Mutating a nanobody against an annelid IRF domain

The nanobody covered a patchwork surface on its target, an IRF tryptophan pentad repeat domain-containing protein from Annelida. Much of that surface was loop, bordered by short stretches of helix and strand, and it offered exposed backbone, hydrophobic side chains and scattered charges. All structures and binding effects described here came from computation rather than measurement.

Target sequence: MLLRPWLELHLETGDVPGLEWVDRSRSMFRILWKHRSKGNWTSLHGAVFVEWAKNTGRYSDNMDSRPNYAHLKTRLRCAINKAPDIEEVESLTNMRAYEPFKVYKFLPKPG

Starting nanobody sequence: DVQLVESGGGLVQPGGSLRLSCAASESISGIGQMAWYRQGPGEQRELVAVISSSGIADYADSVKGRFTISRDNAKNMVYLLMSNLRPEDTAVYYCNRLGGGPWGQGTQVTVSS

Predicted complex (target, then binder):
């Protein structure tokens, strides 16, 4: 599934921890973005990155213990950065929040 | 400005069970993801379980298979059923929207042999 349809599906169902709408018009969403090295990090903070990797066929259970969450996070960040119809809303992103997060918006589609 | 009141904590032996409750002062039906956090001695609050407004749940690896989160939107309640408890589950447990917000007082869970 391509990135935007994938995001819209999971935003609608609410089934991915840390991925949810932040506005009533459903044009902006946030992704929890906690650094793996934080002492209060749990696998729930990595859920969105794992689920994206499963969608692209890049997730593998043949690793002995844990996914490489830093790598999976980078893959999602790169996919979003390449998407012409998704922009970060830097004024609403808060990496200093108790649970750091980035906010993105979907760009309007032509008429 | 949602007030949260956690309850149901207590002393329990290893292997025991507890059910925590969280009462919200306002409707939670519009909050997409509700969560339980815990804070052990000398630790930061950590996220352990999340549940969507439609009842889809997920868990941190440390509690998966032992804890069950549920929510009752009509009663403005969130629950955490904890089974097969271990000493490392000892913590103050808090509920909140995923991502945090104003915190309640929490409820103490102590698992001791």
């Amino acid at each position: 599934m391509l990135l935007r349809p994938w995001l819209e599906l999971h935003l609608e169902t609410g089934d991915v921890p840390g991925l949810e709408w932040v506005d009533r018009s459903r044009s902006m969403f946030r992704i929890l973005w906690k650094h793996r090295s934080k002492g209060n990090w749990t696998s729930l903070h990595g859920a969105v990155f794992v689920e994206w990797a499963k969608n692209t066929g890049r997730y593998s259970d043949n690793m002995d213990s844990r996914p490489n969450y830093a790598h999976l996070k980078t893959r999602l960040r790169c996919a979003i950065n390449k998407a012409p119809d998704i922009e970060e809303v830097e004024s609403l992103t808060n990496m200093r929040a108790y649970e750091p997060f980035k906010v993105y918006k979907f760009l309007p589609k032509p008429g | 400005d949602v007030q949260l009141v956690e309850s149901g904590g207590g002393l329990v032996q290893p292997g025991g069970s507890l059910r925590l409750s969280c009462a919200a002062s306002e409707s939670i039906s519009g909050i997409g993801q509700m969560a339980w956090y815990r804070q052990g001695p000398g630790e930061q609050r950590e996220l352990v379980a999340v549940i969507s407004s439609s009842g889809i749940a997920d868990y941190a690896d440390s509690v998966k298979g032992r804890f069950t989160i549920s929510r009752d939107n009509a009663k403005n309640m969130v629950y955490l059923l904890m089974s097969n408890l271990r000493p490392e589950d000892t913590a103050v447990y808090y509920c909140n929207r995923l991502g945090g917000g104003p915190w309640g007082q929490g409820t103490q869970v102590t698992v001791s042999s």

Residues are numbered sequentially along each chain, not by an antibody scheme. At the start, binder Q33 in CDR1 hydrogen-bonded to the backbone of the target loop running from G14 to E20. CDR2 lay against target G14, D15 and P17, while binder L98 in CDR3 touched target P17, R30 and L32. The nanobody's framework covered target N40, T42 to H45, Y98 and E99. Each variant was compared with its parent, the best design up to that point.

1. The first variant combined S54Y in CDR2 with L98D in CDR3, and it underperformed badly in silico. Binder S54 had only grazed target T13, whereas binder L98 had rested against target P17 and L32 and made a backbone hydrogen bond to R30. The variant could not be placed on the target reliably, so its new contacts were unknown. Putting a charged aspartate against hydrophobic residues was plausibly costly, but the tyrosine may also have contributed. The starting design remained the parent.

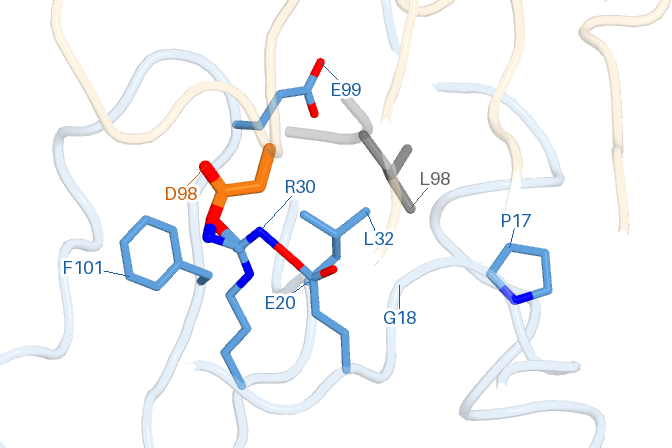
Binder mutation L98D near target P17, R30, L32 and E99, with the old side chain in gray, the new one in orange and target residues in blue. These views use one predicted model apiece and draw its polar contacts as dashes; the text counts only contacts that most of the models share.

2. G32L, in CDR1, was predicted to bind more weakly. The binder's glycine had scarcely reached target E20. Leucine lay against both G14 and E20, while framework E46 lost contact with target N40. A greasy side chain may have been a poor neighbor for the glutamate, although the contacts gave no firm explanation. The mutation was dropped.

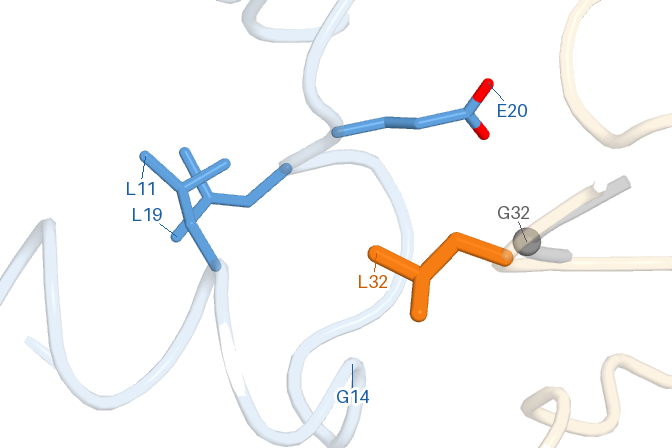
Binder mutation G32L beside target L11, G14, L19 and E20.

3. With I56Y in CDR2, predicted binding was essentially unchanged. Tyrosine leaned on target D15 just as isoleucine had. Binder S54 gained a hydrogen bond to the backbone of target T13, but binder L47 lost its backbone hydrogen bond to target T42, and binder E46 left target N40. These shifts may have cancelled out, and the parent kept its isoleucine.

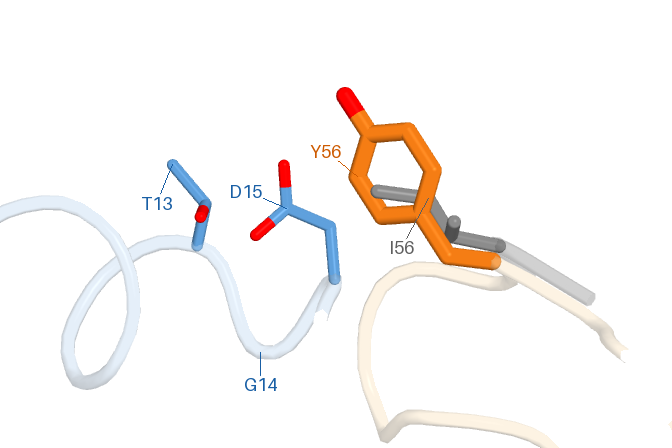
Binder mutation I56Y with target T13, G14 and D15.

4. L98G, in CDR3, was predicted to bind far more weakly and was discarded. Glycine removed the side chain that had met target P17 and L32, and no trustworthy model of the complex emerged. Since this mutation stood alone, it showed how much the starting design depended on that leucine. Lost hydrophobic contact and a floppier CDR3 were both reasonable explanations.

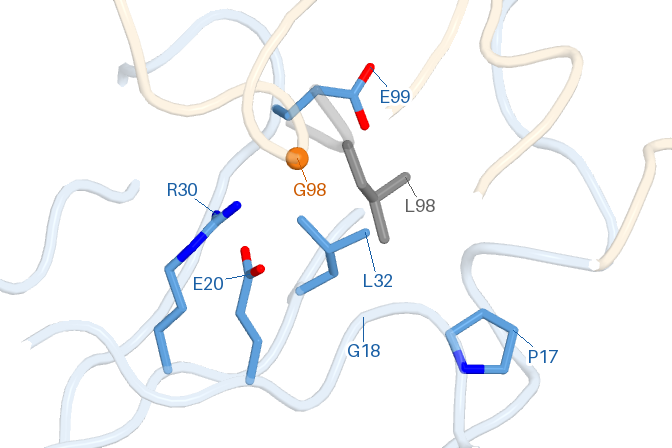
Binder mutation L98G amid target P17, G18, R30, L32 and E99.

5. The variant carrying G99L in CDR3 outperformed its parent in silico. The binder's glycine had only brushed target R30 and E99. Leucine reached target G18, E20, R30, L32 and F101, and its backbone hydrogen-bonded to R30. It apparently filled a vacant patch formed by hydrophobic residues and the carbon-rich stems of charged ones. Binder Q33 also gained contact with target P17, though its hydrogen bond to target G14 was lost, as were the links from binder R45 and E46 to target N40. This variant became the parent.

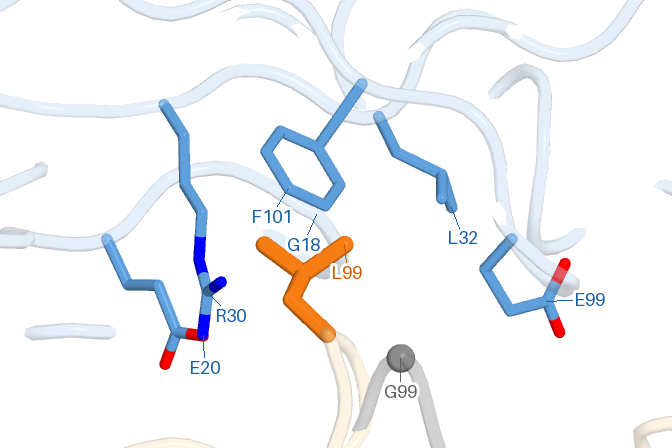
Binder mutation G99L among target G18, E20, R30, L32, E99 and F101.

6. G32R, in CDR1, made no appreciable difference in silico. Where glycine had hardly touched the target, arginine formed a salt bridge with E20 and hydrogen bonds to the backbone of W21 and V22. Binder I31 also met target W21 and D23. However, the new positive charge sat close to target R30, even as binder R97 ceased to. That repulsion, along with the cost of stripping water from charged groups, may have offset the new bonds. The glycine stayed.

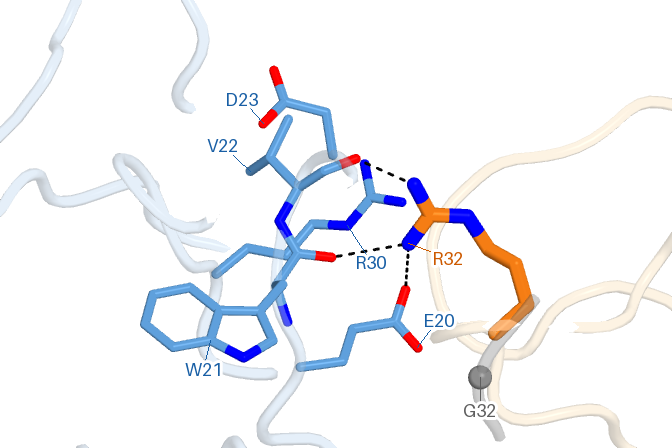
Binder mutation G32R alongside target E20, W21, V22, D23 and R30.

7. Y59F, in CDR2, left predicted binding about where it was. The tyrosine had made only glancing contact with target L44, and phenylalanine was similarly marginal against S43 and L44. The hydroxyl group seemed to matter little at this edge of the interface, and the mutation was not adopted.

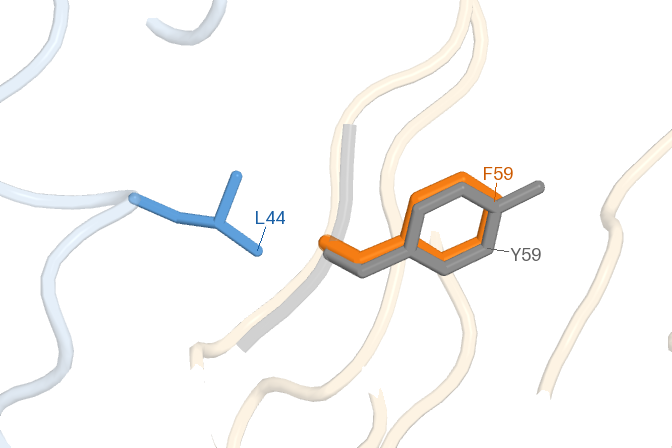
Binder mutation Y59F next to target L44.

8. The CDR2 mutation S52R underperformed by a wide margin in silico. Serine had sat against target G14. Arginine instead lay along D15 and P17 and hydrogen-bonded to the D15 backbone. Elsewhere, binder R97 gained a salt bridge with target E20 and binder R45 regained its bond to target N40. Yet binder Q33 lost a backbone hydrogen bond to target E20, and binder I56 lost contact with target D15. The long side chain probably disturbed the close fit around this loop, and serine was retained.

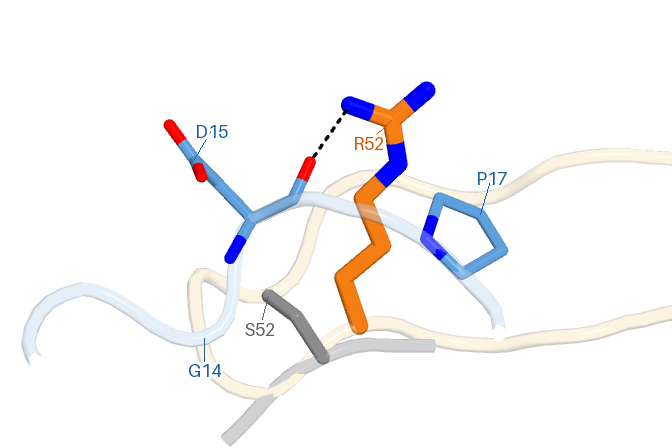
Binder mutation S52R against target G14, D15 and P17.

9. V50I, also in CDR2, was predicted to bind more weakly than the parent. Valine had made light contact with target P17 and L44, and isoleucine pressed more fully against both. More hydrophobic contact would ordinarily look helpful, so the contacts did not explain this result. Slight crowding was one possibility. The parent kept its valine.

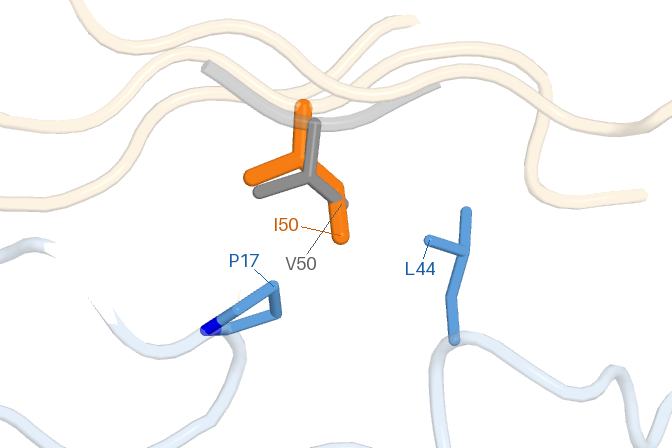
Binder mutation V50I with target P17 and L44.

10. Pairing V50L with S52D in CDR2 gave a variant predicted to bind much more weakly. In the parent, these binder positions had faced target P17 and L44, and target G14, respectively. The variant yielded no dependable binding arrangement. Leucine may have crowded the site, or aspartate may have been repelled by nearby target D15, but the two effects could not be separated. Neither mutation was kept.

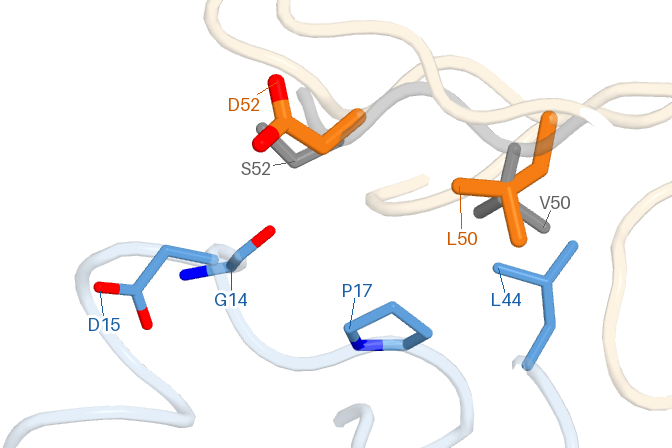
Binder mutations V50L and S52D near target G14, D15, P17 and L44.

11. Together, I56V and D58A in CDR2 outperformed the parent in silico. Valine preserved isoleucine's contact with target D15. Aspartate had been pressed against target P17 and L44, which the smaller alanine only skimmed. Taking a carboxylate away from hydrophobic residues plausibly lowered the cost of shedding water on binding, although neither mutation was tested alone. Both passed into the new parent.

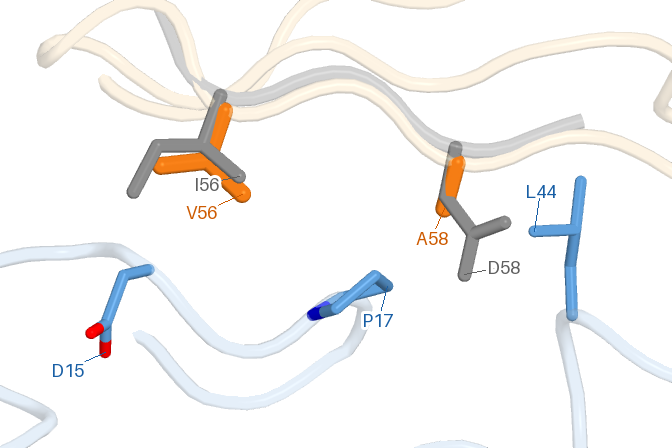
Binder mutations D58A and I56V with target D15, P17 and L44.

12. G32N, in CDR1, performed on a par with the parent in silico. Asparagine made fuller contact with target E20 than glycine had. Binder A58 gained contact with target P17 and binder D61 a backbone hydrogen bond to target S43, while binder Q33 lost its backbone bond to target E20. Like arginine, this polar residue was tolerated where leucine had done harm, but it was not carried forward.

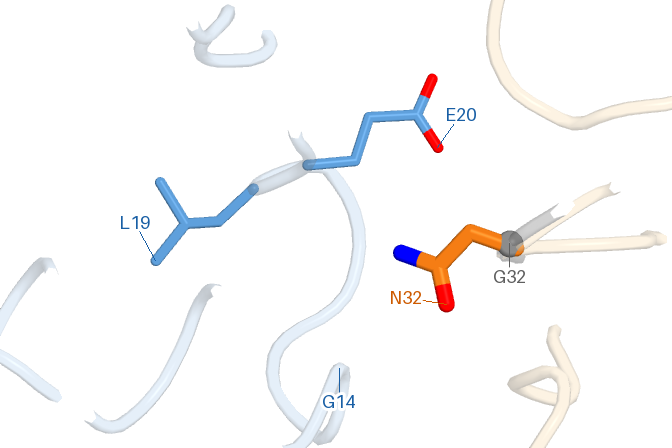
Binder mutation G32N beside target G14, L19 and E20.

13. Predicted binding hardly moved with S53W in CDR2. Serine had no consistent contact with the target, and even tryptophan only grazed E12 and G14, while binder S52 settled against target G14. The position probably faced mostly solvent, where a large ring had little to bury. The parent was unchanged.

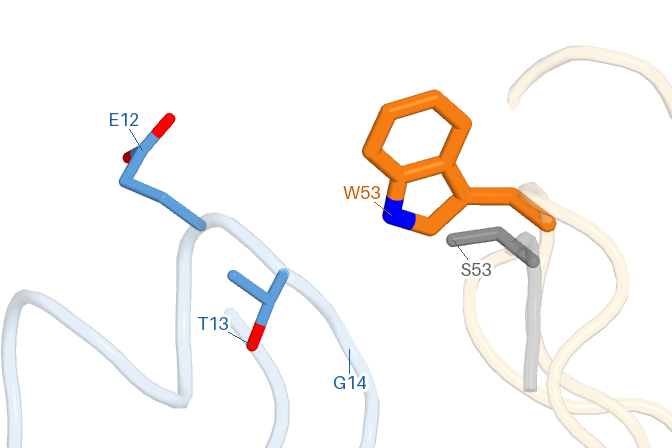
Binder mutation S53W near target E12, T13 and G14.

14. L99I, in CDR3, roughly matched the parent in silico. In this parent's model, the leucine mainly touched target E20 and R30. Isoleucine lay against R30, L32 and F101 and made a backbone hydrogen bond to R30. The patch seemed to accept either shape of medium-sized hydrophobic side chain, and leucine stayed.

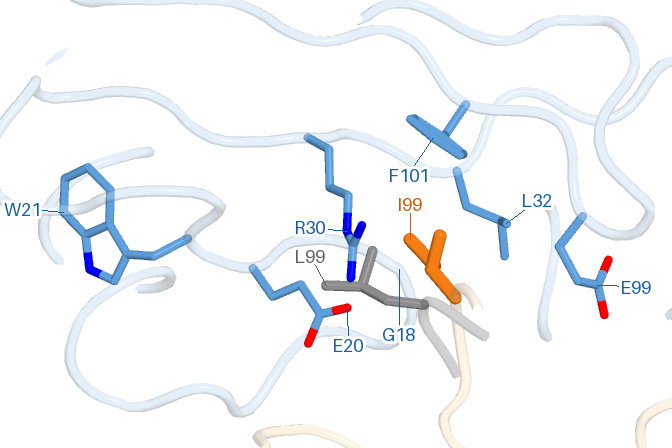
Binder mutation L99I among target G18, E20, R30, L32 and F101.

15. A variant with Q33T in CDR1 and L99S in CDR3 was predicted to bind far more weakly. Glutamine had hydrogen-bonded to the backbone of target V16, G18 and L19. The shorter threonine kept the G18 bond and the contacts with P17 and E20, and added a hydrogen bond to E20, but no longer bonded to V16 or L19. Serine hydrogen-bonded to target R30 but gave up leucine's contact with E20. Binder V50 and S52 picked up contacts, while binder Q44 left target N40. Lost backbone bonds, lost hydrophobic bulk or both could have caused the decline, and the pair was set aside.

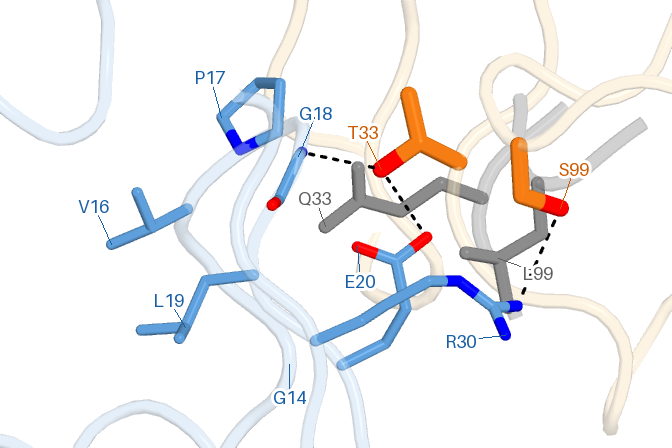
Binder mutations Q33T and L99S with target V16, P17, G18, L19, E20 and R30.

16. Y59P in CDR2 and L98F in CDR3 together produced no clear change in predicted binding. Proline, like tyrosine, stayed at the fringe of target L44. Phenylalanine made firm contact with target P17, G18, L32 and E99, a surface that leucine touched only lightly in this parent. Binder L99 gained contact with target G18, and binder Q44 lost target N40. A larger hydrophobic residue thus seemed acceptable at binder position 98, at least in this pairing. Neither mutation was adopted.

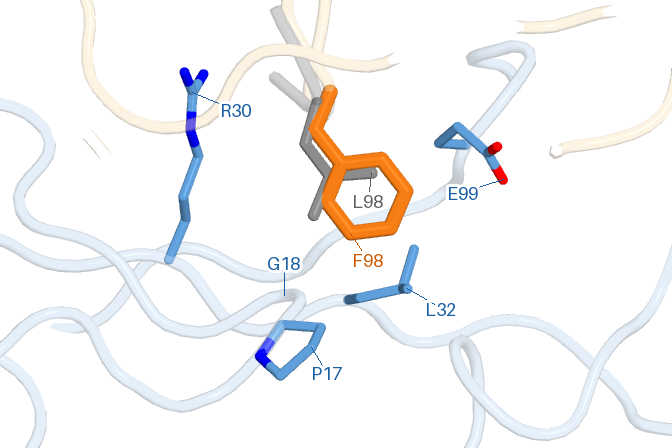
Binder mutation L98F amid target P17, G18, R30, L32 and E99.

17. With A57P in CDR2 and L99Y in CDR3, the nanobody was predicted to bind more tightly. Neither alanine nor proline had a lasting contact with the target. Where leucine had mainly met target E20 and R30, tyrosine spread across G18, E20, R30, L32 and F101 and hydrogen-bonded to the backbone of G18 and L32. Binder E46 and L47 also engaged target T42, and binder S52 met target G14. Tyrosine's mix of ring surface and hydrogen bonding offered a likely explanation, but proline could have helped by stiffening CDR2. This variant became the parent.

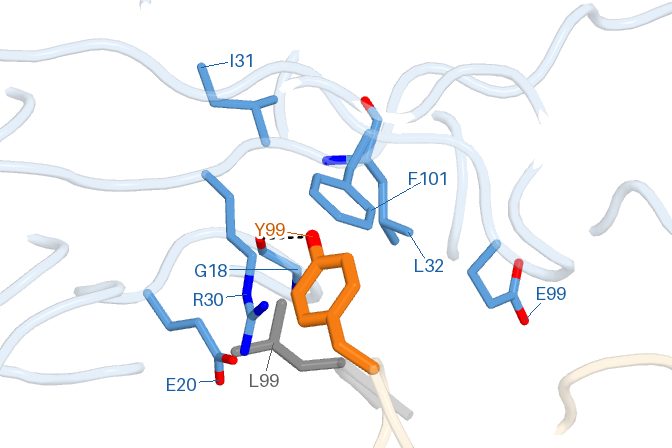
Binder mutation L99Y among target G18, E20, R30, L32 and F101.

18. The CDR3 pair L98T and Y99W underperformed in silico. Threonine retained leucine's faint contacts with target G18, L32 and E99 but not P17. Tryptophan covered the same patch as tyrosine, plus target I31, and hydrogen-bonded to E20, but lacked the bonds to the G18 and L32 backbone. Binder R97 came close to the like charge of target R30. Binder V50 gained contact with target P17, while binder S52 and D61 lost close contact with target G14 and S43, respectively. Either mutation could have been responsible, and the parent stood.

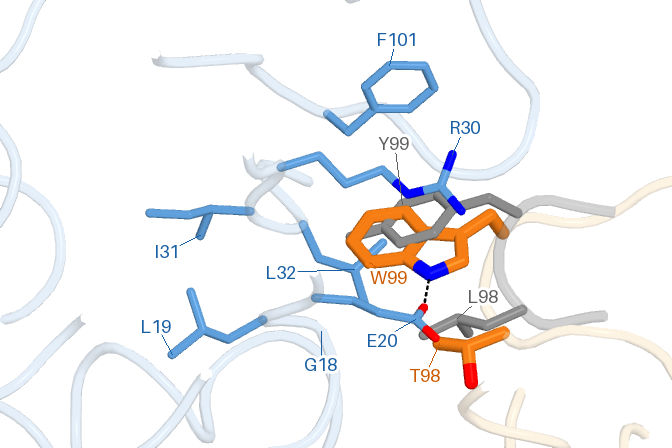
Binder mutations Y99W and L98T with target G18, E20, R30, I31, L32 and F101.

The best design overall was variant 17, which carried I56V, A57P, D58A and G99Y relative to the start. It was predicted to bind far more tightly than the starting nanobody, and its interface was modelled with confidence.

Final nanobody sequence: DVQLVESGGGLVQPGGSLRLSCAASESISGIGQMAWYRQGPGEQRELVAVISSSGVPAYADSVKGRFTISRDNAKNMVYLLMSNLRPEDTAVYYCNRLYGGPWGQGTQVTVSS

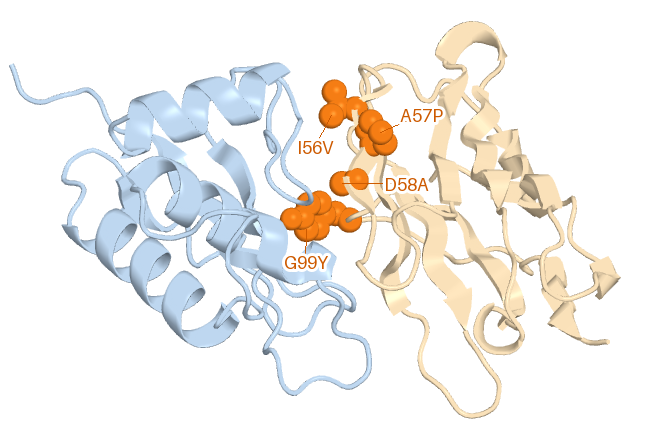
The whole final complex, with the target in pale blue, the binder in pale orange and the side chains that differ from the start as orange spheres.

For this target, the predictions favored a substantial hydrophobic side chain at binder position 99, covering target G18, E20, R30, L32 and F101. Leucine and isoleucine both served, and the best design used a tyrosine that also bonded to the target backbone. They favored keeping leucine, or possibly phenylalanine, at binder position 98, and keeping binder Q33 to hydrogen-bond along the target loop from V16 to E20. In CDR2, the preferred binder residues were compact and uncharged: V50, S52, V56 and A58, facing target G14, D15, P17 and L44. Framework residues Y37, Q44 to L47, A60, D61 and W103 carried the rest of the interface, against target N40, T42 to H45, Y98 and E99, though none was mutated.

The predictions argued against glycine at binder position 98, arginine at 52, isoleucine at 50 and leucine at 32. Aspartate at 52 or 98, and small polar replacements at 33, 98 or 99, were also suspect, but were seen only in pairs. Changes at binder positions 53 and 59, and polar residues at 32, offered no predicted gain.